# Shaping a nanobody against a bacterial acylphosphatase

The target is an acylphosphatase from Actinomycetota, a small enzyme that hydrolyses acyl phosphates. The site consists of a β-strand and a neighbouring helix, where hydrophobic side chains lie among charged ones.

Target sequence: MEDRTRVHVFVNGDLPQQEFCDAIATKAEEQNVTGWVKALSDGRIEAVLEGPRDEVYRVVGLCRAGPKGAKVDGVQVDREPPKNEKTFKKKK

Starting nanobody, a VHH of 116 residues: QLQLVESGGGLVQAGGSMRLSCAASGSIINILMGWHRQAPGKQRELVAAIANVLILRDDSVKGRFTISRDNTKNTVYLQMNSLKVEDTAVYYCARGIDDGFIFDYWGQGTQVTVSS

Predicted structure:
């Protein structure tokens, strides 16, 4: 009950944004992580990841590494109180 | 073995500032390093972490605490501003072993006490 973790993530770099969002969404669903991911107009990726602690940080690990073709220059992670996200979705 | 030596703790009034240092006996360049704290009666909690491309902060310290590092001195810092009584805790420096934020090496801890 109280072991859910929520993080708000920004990724910057030379990013294939759509492929990055797809990779995050796929990994999040595999790990039972809820929230959302969005490609920002400035080239960054923004995500919210909520779920069990270890699974959330596995998705953060994907953000650090990036999918093939990504050059990740920075990942900012802010841990937040959980907000009971129910699904994972890609946002526009 | 790797040793982590913490310094900078002590007593400070609410609203004040304090800088913690964690000197490592070896290189920290590609290593996830973190600051945790443990308040009386509470479990140890991750406050901030830093790696090559990543910075993590807990929301409770966002805007007030800044983690940084100096790779030439193998030292990690935690600058704490606008301190609150609820920041009172033992602060531990730790080394991580992977992206899962698992920490396998810990300093002895330094007490930070914030008085009103």
């Amino acid at each position: 009950m109280e072991d859910r973790t929520r993080v708000h993530v920004f990724v910057n770099g030379d990013l294939p944004q759509q492929e990055f969002c797809d990779a995050i969404a796929t990994k999040a669903e595999e790990q039972n992580v809820t929230g959302w991911v969005k490609a920002l107009s400035d080239g960054r990726i923004e995500a919210v990841l909520e779920g069990p602690r270890d699974e959330v940080y596995r998705v953060v690990g994907l953000c650090r590494a990036g999918p093939k073709g990504a050059k990740v220059d920075g990942v900012q992670v802010d841990r937040e109180p959980p907000k009971n996200e129910k699904t994972f979705k890609k946002k526009k | 073995q790797l040793q982590l030596v913490e310094s900078g703790g002590g007593l400070v009034q609410a609203g004040g500032s304090m800088r913690l240092s964690c000197a490592a006996s070896g290189s920290i360049i590609n290593i996830l390093m973190g600051w945790h704290r443990q308040a009386p009666g509470k479990q140890r909690e991750l406050v901030a972490a830093i790696a090559n491309v990543l910075i993590l902060r807990d929301d409770s310290v966002k805007g007030r605490f800044t983690i940084s590092r100096d790779n030439t001195k193998n030292t990690v810092y935690l600058q704490m501003n606008s301190l609150k009584v609820e920041d009172t805790a033992v602060y531990y420096c730790a080394r991580g072993i992977d992206d899962g934020f698992i920490f396998d090496y810990w300093g002895q801890g330094t007490q930070v006490t914030v008085s009103s």

Every structure and outcome here comes from prediction rather than experiment. Residues are numbered sequentially along each chain, not by an antibody scheme.

At the start, binder residues V53, I55, R57 and D59, in and just after CDR2, form backbone hydrogen bonds with V75, V77 and R79 of the target strand. In CDR3, binder F101 meets the target helix. Each candidate is made from the best design so far, called the template, and compared with it.

## 1. L54F/F101L

What happens when CDR2 gains an aromatic ring through L54F and CDR3 gives one up through F101L?

Result: The candidate ranks lower. In the template, binder L54 nestles against target R64, V75 and V77, while binder F101 lies against target Y57. The candidate cannot be placed reliably on the target, so its contacts are unknown, and neither change can be blamed alone.

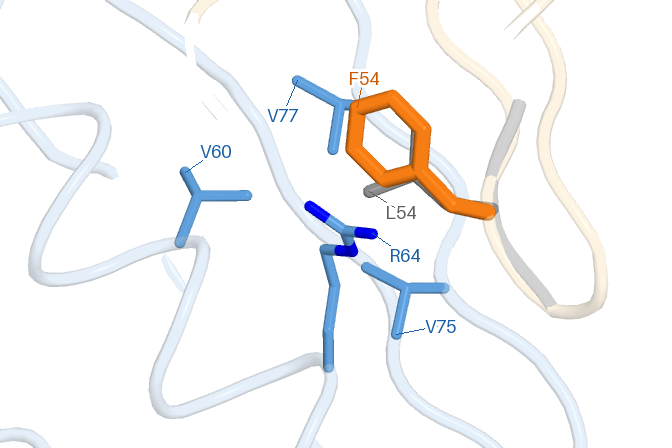
L54F is shown with target V60, R64, V75 and V77, the old side chain in gray, the new one in orange and the target residues in blue. Throughout, dashed lines are the polar contacts of just the one model drawn; the discussion ignores those that don't recur across predictions.

## 2. L56T/R57H

How does CDR2 respond to the neighbouring changes L56T/R57H?

Result: Predicted affinity is lower. Binder L56 normally covers target Y57 and V77, and binder R57 forms a salt bridge with target D78. Threonine offers less hydrophobic surface and histidine is mostly neutral, so either could matter, but the modelled complex is too uncertain to tell.

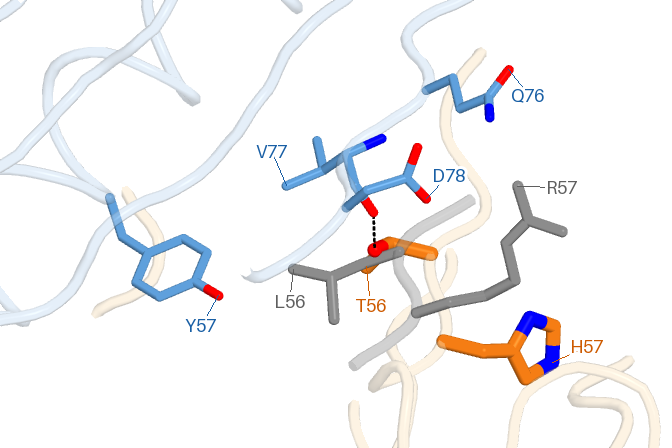
L56T/R57H appears beside target Y57, Q76, V77 and D78.

## 3. I55T

Does it matter if I55T puts a smaller, polar side chain in CDR2?

Result: The ranking is about the same, and the template stays. Like isoleucine, threonine makes backbone hydrogen bonds with target V75 and V77. Both are β-branched residues that suit a strand, which may explain the tolerance at a position working through its backbone.

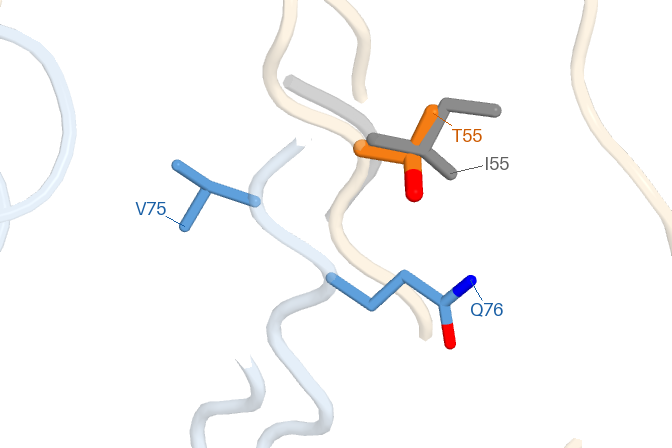
I55T is shown with target V75 and Q76.

## 4. R57L/F101I

What do two aliphatic replacements, R57L in CDR2 and F101I in CDR3, do together?

Result: This pair ranks lower. Leucine cannot reproduce the arginine's salt bridge to target D78, and isoleucine removes the ring that meets target Y57. No dependable arrangement emerges for the candidate, leaving the cost of each change unresolved.

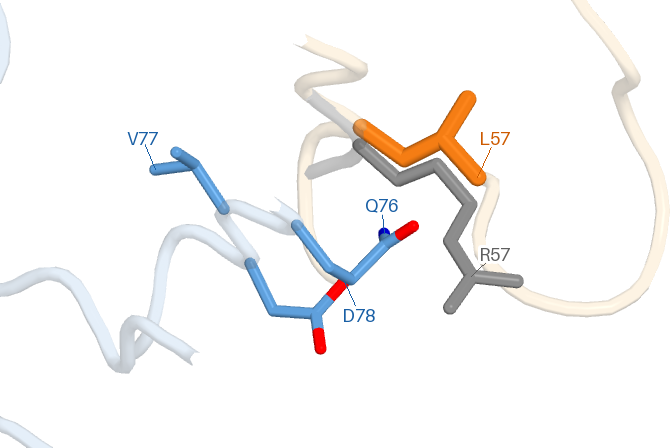
R57L is drawn with target Q76, V77 and D78.

## 5. R57K/D58Y

What follows when R57K/D58Y keeps a positive charge in CDR2 and replaces a negative one with a ring?

Result: The candidate ranks below the template. Binder R57 and D58 make complementary salt bridges with target D78 and R79, respectively. Lysine could in principle keep the first, but tyrosine cannot keep the second. This is only a possible cause, since the changes come together and the new geometry is uncertain.

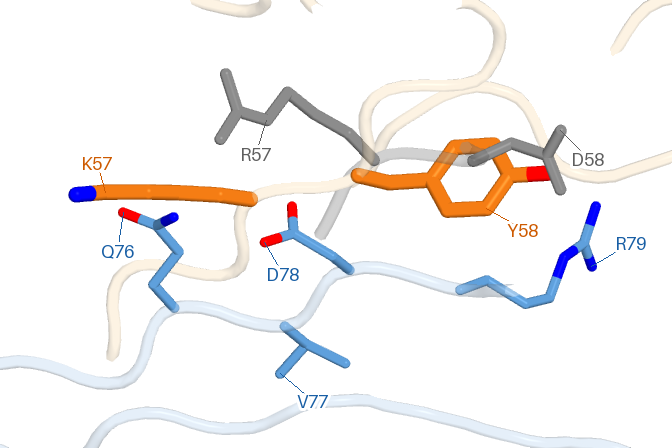
R57K/D58Y is laid onto the template's pose, beside target Q76, V77, D78 and R79.

## 6. D58K

What does reversing a single CDR2 charge with D58K do?

Result: Predicted affinity is lower. A positive side chain replaces the acidic partner of target R79. The prediction settles on no trustworthy placement, but loss of the salt bridge, perhaps with added repulsion, is a reasonable explanation.

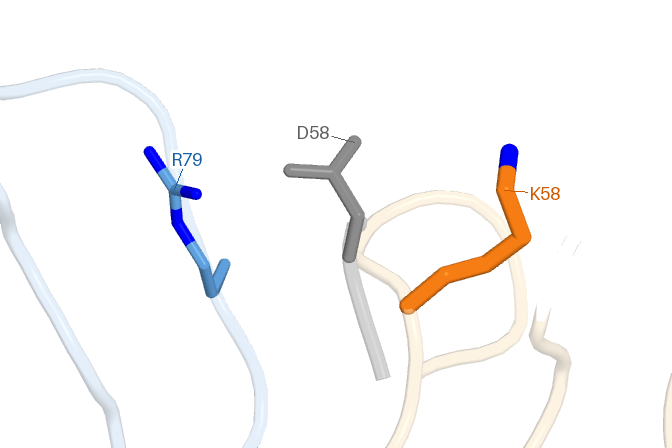
D58K is shown next to target R79.

## 7. R57S/F101M

How does R57S/F101M fare, with a small polar residue in CDR2 and a flexible hydrophobic one in CDR3?

Result: It ranks about level with the template, which is kept. Binder S57 loses the salt bridge to target D78 but retains the backbone bonds to target V77 and R79. Binder M101 preserves both the contact with target Y57 and a backbone hydrogen bond to target R53. Meanwhile, binder V53 gains contact with target R64 and V72, which may compensate. The arginine is thus dispensable in at least this combination.

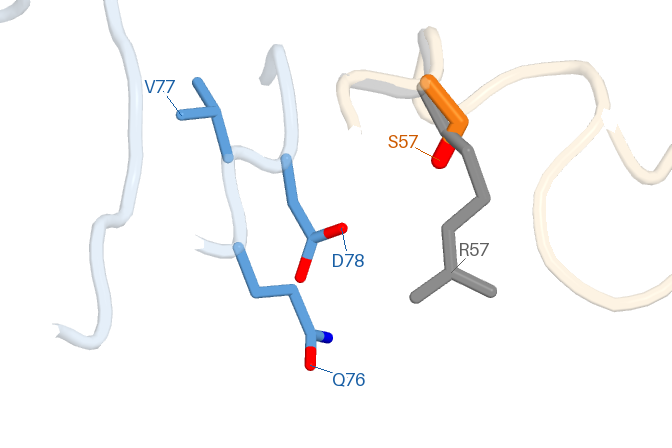
R57S appears with target Q76, V77 and D78.

## 8. L56I

Does moving a side chain's branch point, as L56I does in CDR2, make a difference?

Result: Predicted affinity is essentially unchanged, so leucine stays. Isoleucine still covers target Y57 and V77 and also reaches R79. Nearby, binder I55 meets target Q76, binder L54 loses target V77, and binder D59 comes against the like-charged target E80. These gains and losses appear to balance.

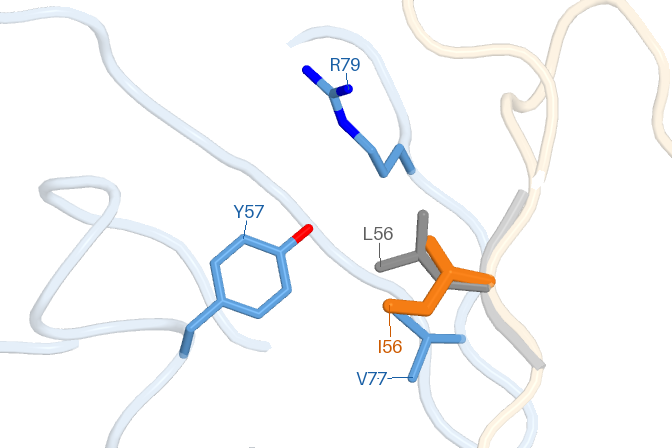
L56I is shown among target Y57, V77 and R79.

## 9. I102Y

What happens when I102Y gives CDR3 a ring tipped with a hydroxyl?

Result: The candidate ranks higher and becomes the template. Binder I102 has no consistent contact with the target, whereas tyrosine rests against target D54 and forms a hydrogen bond with it. A longer side chain that can donate a hydrogen bond probably suits this acidic spot on the helix.

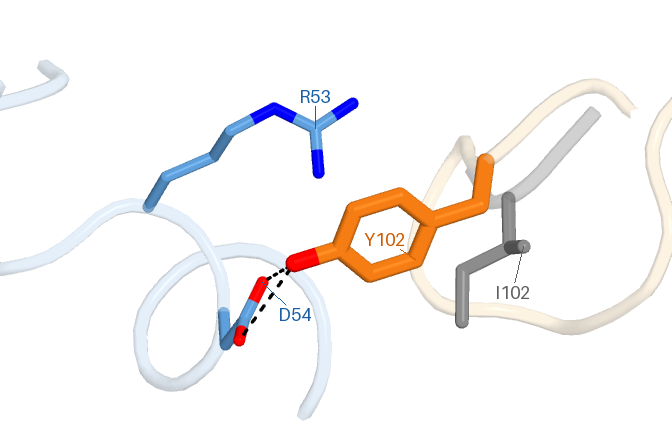
I102Y is drawn beside target R53 and D54.

## 10. I55T

With Y102 now in the binder, how does the CDR2 change I55T fare?

Result: It again ranks about the same and is not carried forward. Threonine keeps the backbone pairing with target V75 and V77 and adds hydrogen bonding to target Q76. Such bonds may bring little net benefit when they merely replace bonds to water.

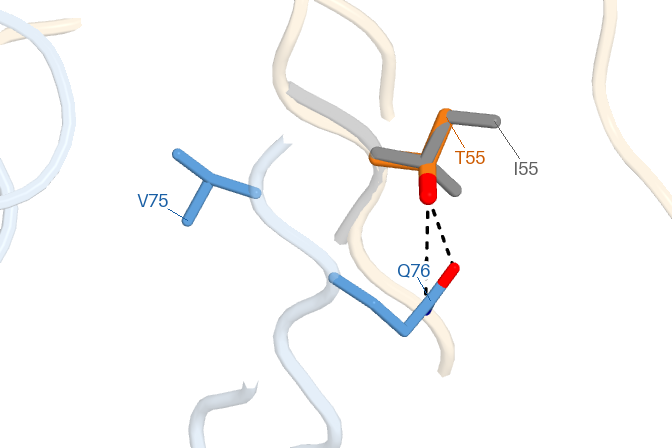
I55T appears alongside target V75 and Q76.

## 11. L56S

What is the effect of placing a small hydroxyl side chain in CDR2 with L56S?

Result: Predicted affinity is far lower. Serine has little with which to replace leucine's hydrophobic contact with target Y57 and V77. The candidate has no reliable docking position, so the loss of that packing is inferred from the template.

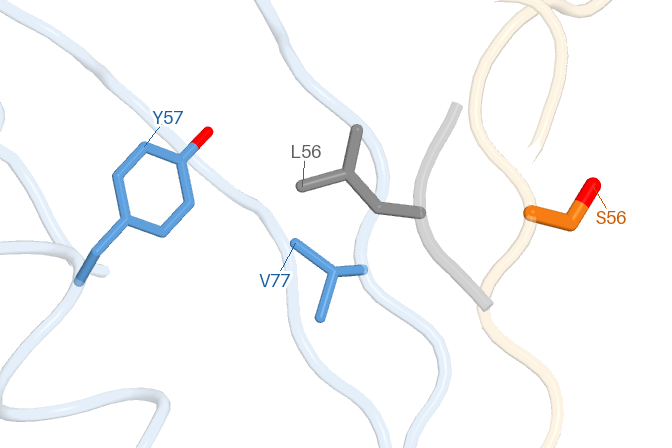
L56S is shown with target Y57 and V77.

## 12. D58H

How does the design respond to D58H, which trades an acid in CDR2 for a mostly neutral ring?

Result: It ranks lower. Histidine cannot supply the negative charge that pairs with target R79, and the candidate's placement is unclear. Since lysine also ranks lower here, the missing acid is a simpler shared explanation than repulsion alone.

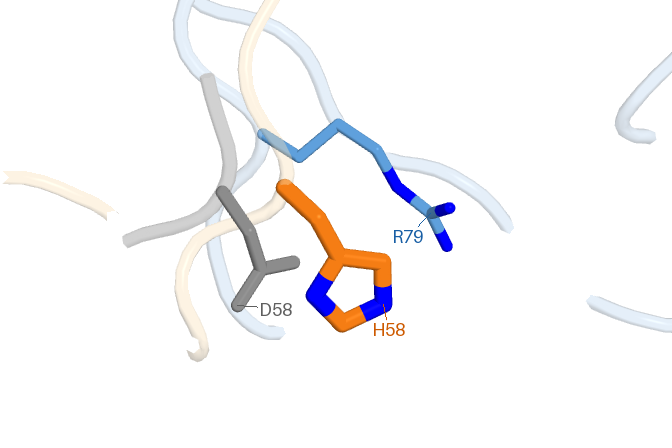
D58H is drawn next to target R79.

## 13. L56N

What about L56N, which puts an amide of roughly leucine's size in CDR2?

Result: This candidate ranks far lower. No convincing complex is predicted, but the series is informative. Beside target Y57 and V77, leucine and isoleucine perform alike, while serine and asparagine fall well behind. The position seems to need hydrophobic character, and similar size is not enough.

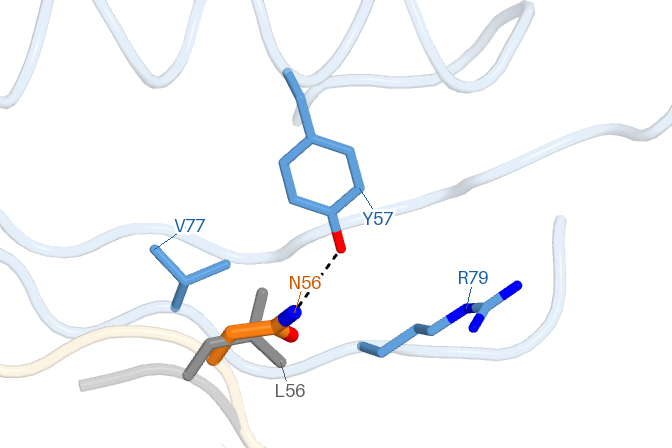
L56N appears with target Y57, V77 and R79.

## 14. G100L

What happens when G100L gives a CDR3 glycine a hydrophobic side chain?

Result: Predicted affinity is far higher, and L100 joins Y102 in the template. Glycine only grazes target R53 and Y57. Leucine lies against target D54, Y57 and R58, and its backbone forms a hydrogen bond with target R53. It probably fills unused space along the helix, where even charged residues offer nonpolar carbon atoms, and it may also make the loop less floppy.

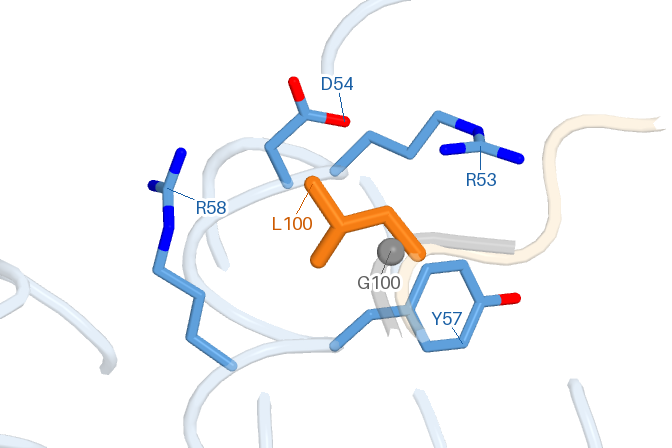
G100L is shown with target R53, D54, Y57 and R58.

## 15. F101I/Y102R

How does CDR3 fare when F101I/Y102R exchanges two rings for an aliphatic residue and a basic one?

Result: The pair ranks higher, and both changes enter the template. Binder I101 keeps the backbone bond to target R53 and the contact with target Y57. Binder R102 replaces tyrosine's hydrogen bond to target D54 with a salt bridge, although it sits near the positive target R53. At target R64, contact with binder V53 is gained and a salt bridge from binder D99 is lost. The new charge pair may help, but neither change is tested alone.

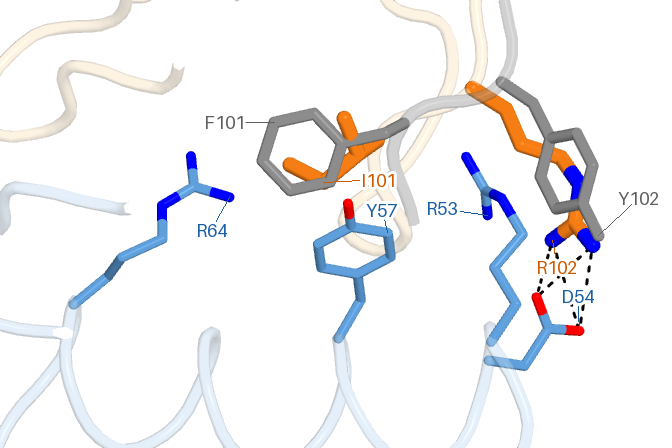
F101I/Y102R is drawn with target R53, D54, Y57 and R64.

## 16. R102F

What does R102F do by returning a ring to this CDR3 position, this time without a hydroxyl?

Result: The candidate ranks lower. Phenylalanine loses the salt bridge to target D54 and only brushes target R53. This suggests that pairing with the acid is worth more than relief from the neighbouring positive charge, consistent with tyrosine's earlier advantage over isoleucine.

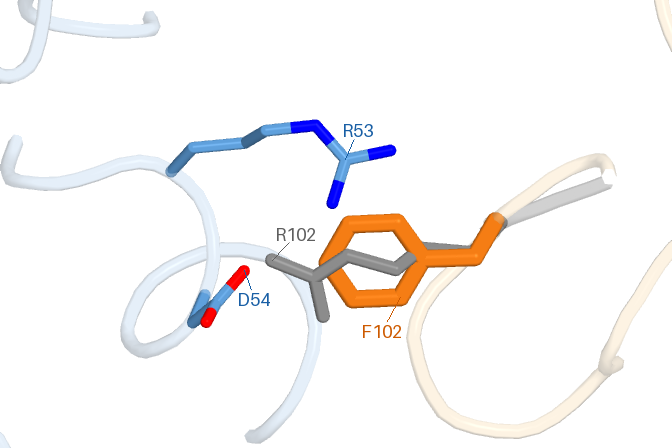
R102F appears beside target R53 and D54.

## 17. L54Y/R57Y

What comes of placing two tyrosines in CDR2 with L54Y/R57Y?

Result: Predicted affinity is far lower. Binder Y54 retains contact with target R64, V75 and V77 and adds V60. Binder Y57 keeps its backbone bonds but trades the salt bridge with target D78 for contact with target Q76. Target R64 loses binder V53 and regains its salt bridge with binder D99. Crowding or the lost charge may contribute, though the contacts do not clearly explain so large a drop.

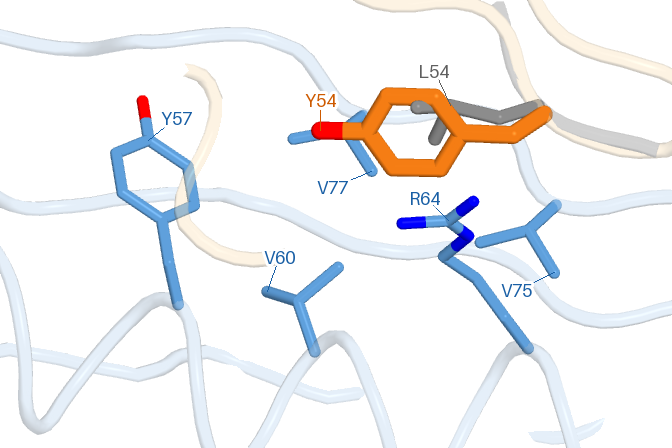
L54Y is shown among target Y57, V60, R64, V75 and V77.

## 18. I101P/R102L

How does I101P/R102L fare, bringing proline and leucine into CDR3?

Result: It ranks far below the template. Binder P101 keeps the contacts with target R53 and Y57, but binder L102 leans on target R53 with no salt bridge to D54. Binder L100 also loses its backbone bond to target R53 and its contact with target R58. Proline may reshape the loop, although its effect cannot be separated from the loss of arginine.

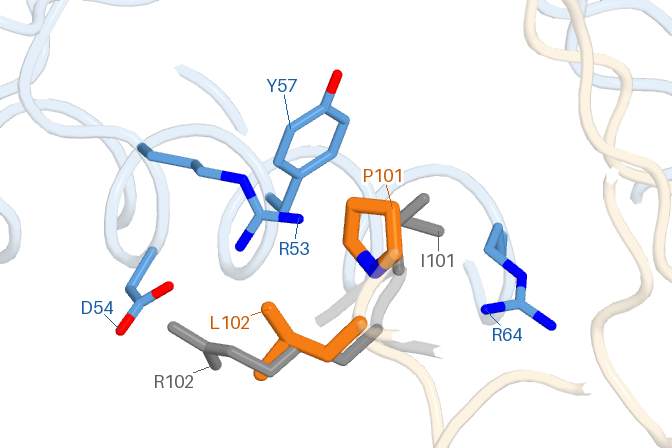
I101P/R102L is drawn with target R53, D54, Y57 and R64.

## What this target wants from a binder

The best design is candidate 15, which carries G100L/F101I/I102R relative to the start. It ranks far higher than the starting nanobody, and its interface is predicted with confidence.

Final sequence: QLQLVESGGGLVQAGGSMRLSCAASGSIINILMGWHRQAPGKQRELVAAIANVLILRDDSVKGRFTISRDNTKNTVYLQMNSLKVEDTAVYYCARGIDDLIRFDYWGQGTQVTVSS

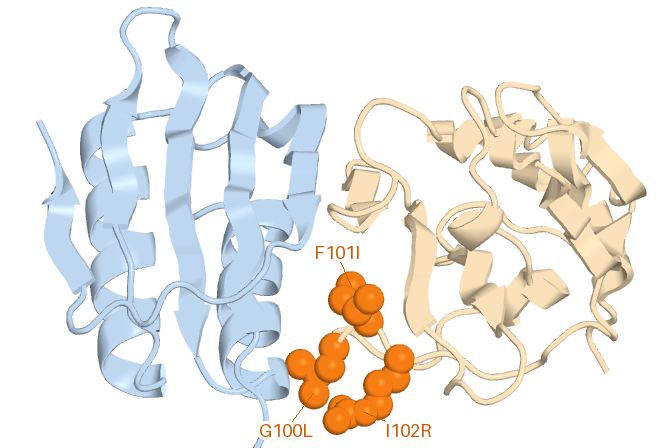
The whole final complex is shown with the target in pale blue, the binder in pale orange and the side chains that differ from the start as orange spheres.

Along the target strand, the predictions favor backbone pairing through binder positions 53, 55, 57 and 59, supported by hydrophobic side chains at 54 and 56. Position 55 accepts isoleucine or threonine, while position 56 does best with leucine or isoleucine against target Y57 and V77. An acid is favored at binder position 58, opposite target R79. Binder R57 and the framework residue K62 both pair with target D78, although serine at 57 is tolerated alongside F101M.

Along the helix, the predictions favor leucine at binder position 100, a hydrophobic residue at 101 against target Y57, and a polar partner for target D54 at 102, which is arginine in the best design.

They argue against small or amide-bearing polar residues at binder position 56, removal of the acid at 58, and purely hydrophobic residues at 102. Aromatic rings at 54 and proline at 101 also warrant caution, though each appears only together with another change.